The target is an RNA polymerase sigma-70 factor of the ECF subfamily from Lachnospiraceae, possibly just one domain of it. Its site is largely helical, with hydrophobic side chains bordered by charged and polar ones. The starting design is an 80-residue minibinder with three helices, and all mutations are made in it or its descendants.

Target sequence: MQEFQKLYEKYNQYLYNFMLKLTNSNADLADELTQETFYQVYLSLPKYRGDSSVLTWICAIAKNVCRRYYKKNPATAEFEQIESAFMKDGEVTSMEERAEQKEIFSHAVQEIMGLKEKYRDVLIYRLFFDMSFHEIAEVMGIKENSAKVIYHRGKNMIRERMEGYGDEG

Starting binder: SSRRRVLRILRRVLRRAQRFERAAASGSVSPREAMSVLMDVISAYALAVLADDGDDESPEARELRRLQREIARARRALTQ

All structures and binding outcomes here are computational estimates, and none has been measured. Each mutant is built on and compared with the incumbent, the best design so far.

## Mutant 1

What does R75F do in the binder's third helix?

Result: It ranks far worse. R75 hydrogen-bonds to the backbone of target L127 and forms a salt bridge with target D130. Phenylalanine can do neither, which may be why the model finds no reliable placement for the mutant.

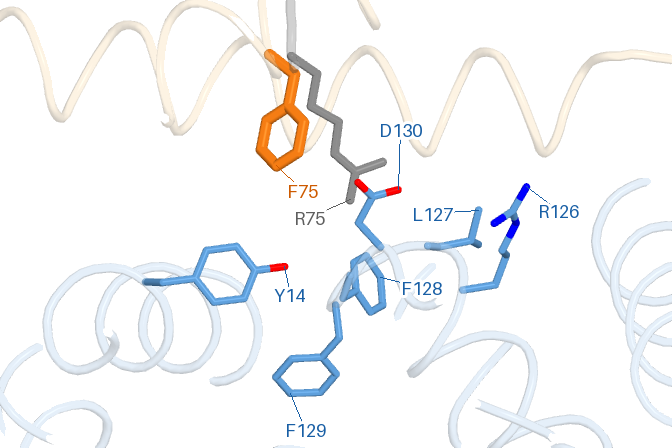
Close-up of R75F near target L127, F128 and D130, with the old side chain gray, the new one orange and target residues blue. Only one of the repeated predictions is pictured each time, with dashes for its possible hydrogen bonds; only those that persist from model to model count as bonds in the text.

## Mutant 2

How does D40S, in the second helix, fare?

Result: It is a predicted loss. Serine keeps the backbone hydrogen bond that aspartate makes with target Q101, though the binder shifts. The contacts leave the loss unexplained.

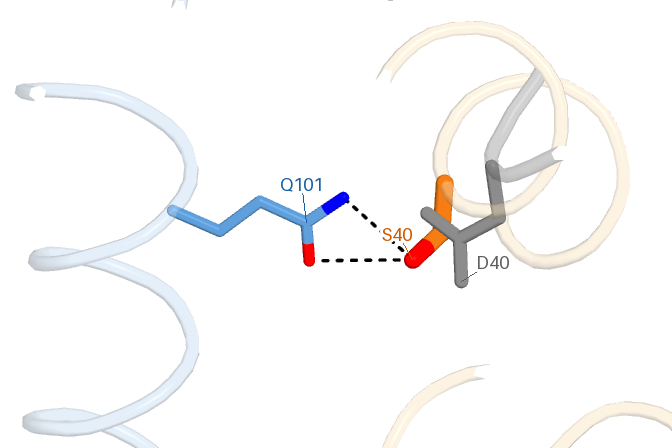
Close-up of D40S with target Q101.

## Mutant 3

What happens when R3H in the first helix accompanies L50M in the second?

Result: The pair is much less likely to bind, by the model. Binder R3 has no lasting target contact, whereas L50 rests against target L127 and I158. The mutant's position on the target is uncertain, and this comparison cannot divide the blame.

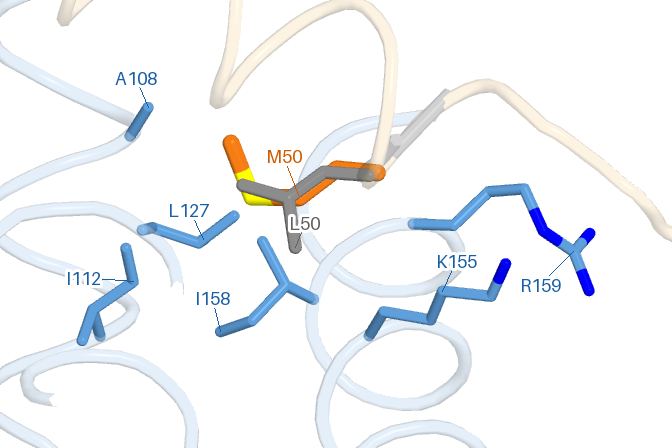
Close-up of L50M among target A108, I112, L127 and I158.

## Mutant 4

What is the effect of A46R in the second helix?

Result: It is predicted to be severely damaging, with no dependable docking. Binder A46 lies against target F128, and a long, charged arginine probably fits poorly where a methyl group meets an aromatic ring.

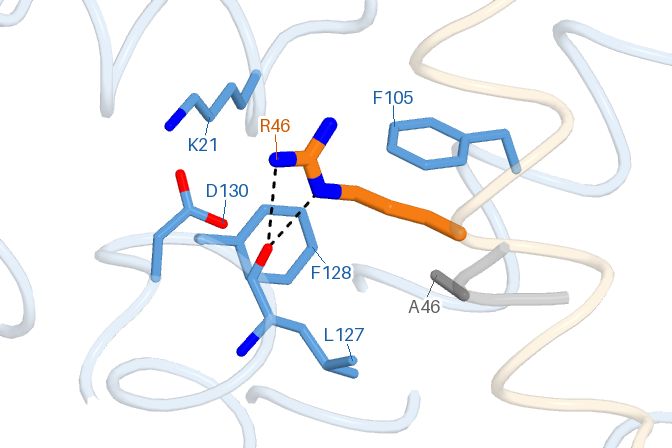
Close-up of A46R near target F105, L127 and F128.

## Mutant 5

How do R3M and I9Y, both in the first helix, perform?

Result: Together they rank worse, and the modelled arrangement becomes doubtful. In the incumbent, R3 makes no steady contact and I9 touches target Q101. Tyrosine may be too bulky there, but neither mutation is tested alone.

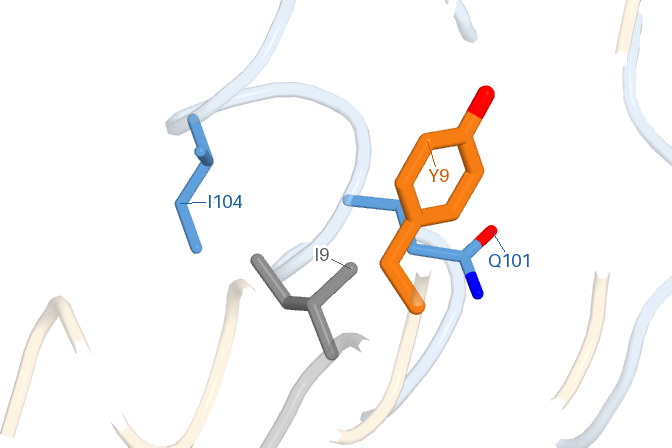
Close-up of I9Y with target Q101 and I104.

## Mutant 6

What about R75V?

Result: The model makes this mutant less likely to bind. Valine holds no steady contact in place of arginine's bonds to target L127 and D130, and the binder moves. Both nonpolar replacements lose, suggesting that this position needs arginine's charge and hydrogen bonding.

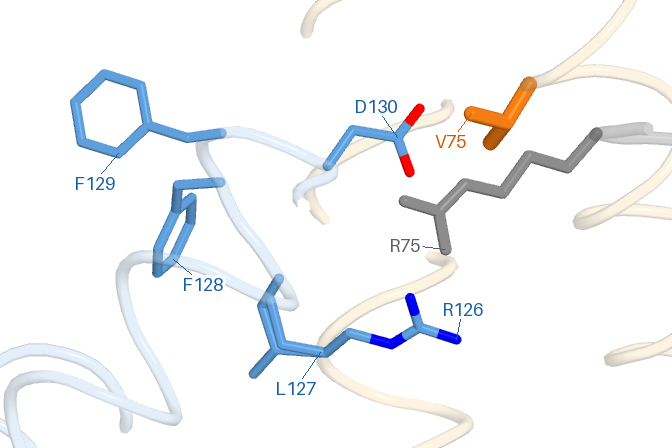
Close-up of R75V near target R126, L127 and D130.

## Mutant 7

What comes of combining R3L, V49I and A51M?

Result: The trio is predicted to be tolerated, ranking about level, and the incumbent stays. Binder position 3 remains free of steady contacts, and I49 meets target L127 and K155 as valine does. M51 reaches target M162, whereas alanine only grazes target R159.

As the binder shifts, its I9 gains target I104 and F105, but its D40 and S43 lose their hydrogen bonds to target Q101. Its R16 also nears the like-charged target R98. These changes may cancel out.

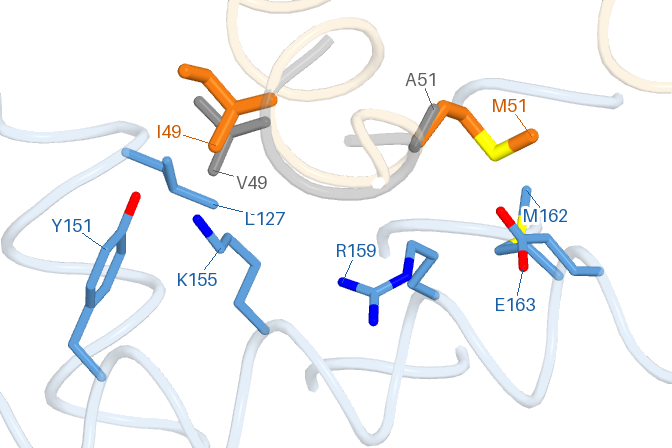
Close-up of V49I and A51M with target L127, K155, R159 and M162.

## Mutant 8

What does L50M do alone?

Result: It ranks worse. Methionine keeps target I158 and reaches A108 and I112, but gives up L127. The binder is displaced, and its D40 and S43 no longer hydrogen-bond to target Q101, which may outweigh the new packing. The loss is smaller than in mutant 3, hinting that R3H adds to the damage there.

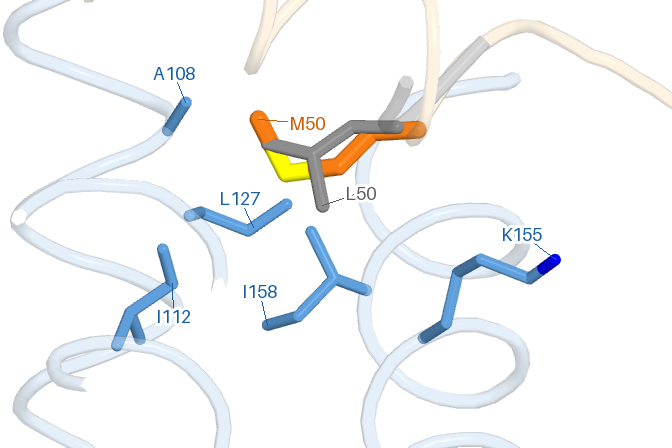
Close-up of L50M with target A108, I112, L127 and I158.

## Mutant 9

How does the binder respond to L38K in its second helix?

Result: This is a predicted gain, and the mutant becomes the incumbent. Neither leucine nor lysine holds a steady target contact here, so direct contacts do not explain it. The binder does settle differently, and lysine may suit an exposed position better.

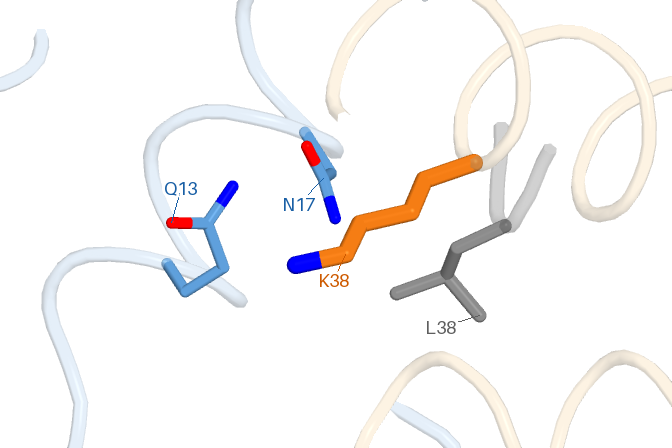
Close-up of L38K with target Q13 and N17.

## Mutant 10

What follows from S2V, S36D and S43A together?

Result: The set ranks better, and all three are carried forward. Near the binder's N-terminus, V2 trades serine's hydrogen bond to the backbone of target M162 for packing against M162 and Y165. In the second helix, D36 forms a salt bridge with target R98, where serine has no steady partner. A43 gives up a hydrogen bond to target Q101 but stays against F105.

Charge pairing and nonpolar packing are both plausible reasons, though no single mutation can take the credit.

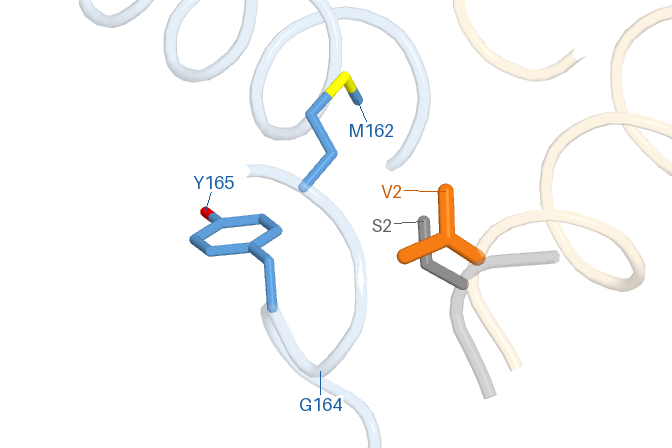
Close-up of S2V with target M162, G164 and Y165.

## Mutant 11

Where does L47W, in the second helix, leave the design?

Result: It brings a large predicted loss. Leucine sits against target I104 and F105, while tryptophan keeps I104, leaves F105 and reaches A108 and M162. Binder A46 and L50 pick up target L127 and K155, respectively, but binder R12 loses its hydrogen bond to target Q101. The large ring probably disturbs a fit that suits leucine.

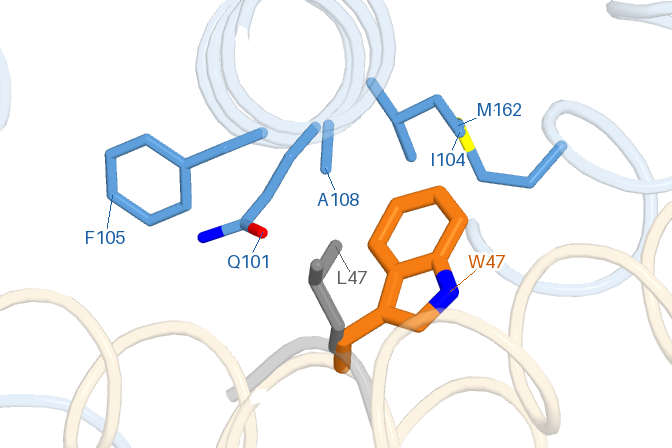
Close-up of L47W with target I104, F105, A108 and M162.

## Mutant 12

What does D52A do in the loop after the second helix?

Result: The ranking is essentially unchanged, and the mutation is not kept. Aspartate only brushes target R159, while alanine makes a backbone hydrogen bond to it as the binder shifts. The acidic side chain seems dispensable.

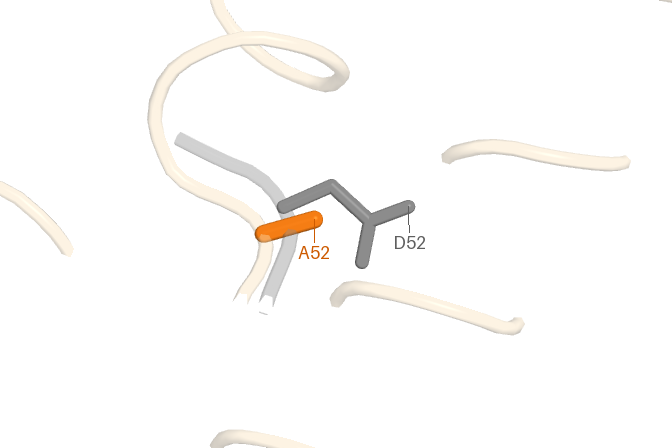
Close-up of D52A, with no target residue near enough to be drawn.

## Mutant 13

How does R12H in the first helix compare?

Result: It is predicted to be neutral, so the incumbent stands. Arginine touches target E97 and hydrogen-bonds to Q101, but also lies against the like-charged R98. Histidine instead touches target S94 and hydrogen-bonds to E97. Binder R15 gains a salt bridge with target E97, and binder I9 meets target E100. One polar network apparently substitutes for another.

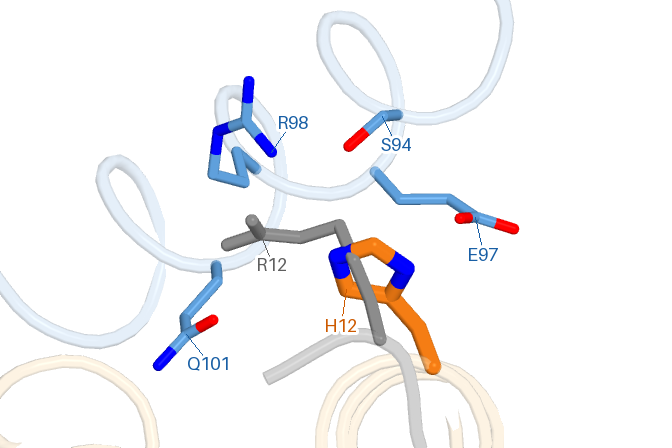
Close-up of R12H with target S94, E97, R98 and Q101.

## Mutant 14

What do M35V, K38L and A46L do to the second helix?

Result: This mutant ranks far worse. In the current incumbent, M35 touches target Y70 and K38 touches target L22, and both contacts disappear. L46 presses on target F105, L127 and F128, where alanine makes only light contact with the two rings. The binder moves, and its V49 loses target L127.

Crowding at position 46 would agree with the A46R result. However, K38L also undoes an earlier gain, so the causes cannot be separated.

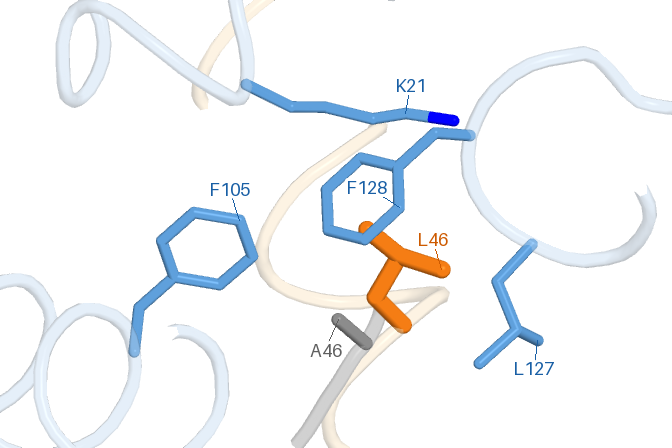
Close-up of A46L with target F105, L127 and F128.

## Mutant 15

What happens with L50F and A51M at the end of the second helix?

Result: The pair is predicted to be advantageous and becomes the incumbent. F50 retains leucine's contacts with target L127 and I158 and adds A108, I112, L123 and K155. M51 again reaches target M162, where alanine only skims R159. Binder I9, R32 and I42 gain target I104, Y70 and F128, respectively, while binder R12 parts from target Q101 and R98.

The ring plausibly fills this hydrophobic pocket while keeping the L127 contact that methionine loses. Neither mutation is tested alone, so they share the credit.

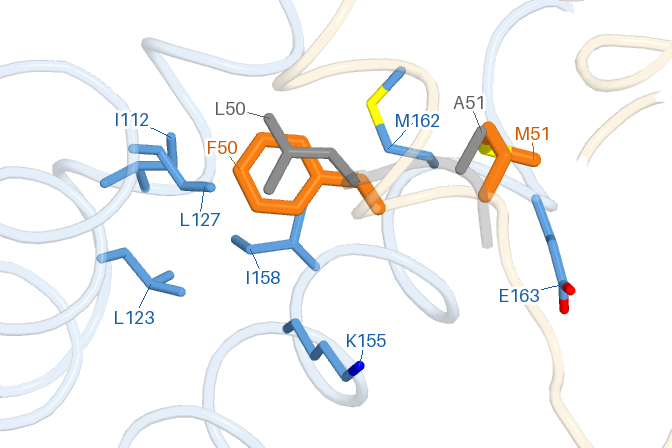
Close-up of L50F and A51M with target I112, L123, L127, I158 and M162.

## The overall best design

Mutant 15 carries S2V, S36D, L38K, S43A, L50F and A51M. It ranks far better than the start, and its interface is predicted with confidence.

Final binder: SVRRRVLRILRRVLRRAQRFERAAASGSVSPREAMDVKMDVIAAYALAVFMDDGDDESPEARELRRLQREIARARRALTQ

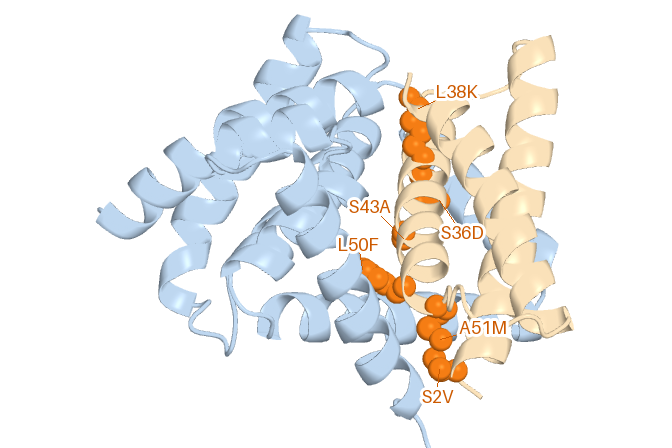
The whole final complex, with the target pale blue, the binder pale orange and side chains that differ from the start as orange spheres.

## What this target wants

The predictions favor a binder whose second helix lays closely fitted nonpolar side chains on the target. That means leucine at 47 against target I104 and F105, and small alanine at 46 against target F128. Phenylalanine at 50 in the pocket around target I112, L123, L127 and I158 is favored together with methionine at 51 on target M162.

Around this core, the model favors arginine at binder 75 for target D130 and the L127 backbone, lysine at 38 beside target L22, and aspartate at 40, which ends up paired with target R98 and Q101. Binder V2, D36 and A43 are supported as a group. Binder R5 and R8 pair with target E100 but are untested, while positions 12 and 52 each accept an alternative.

The predictions argue against nonpolar replacements at 75, serine at 40, tryptophan at 47, methionine at 50 and arginine, or possibly any large side chain, at 46. Added bulk is favored only where the target appears to have room for it.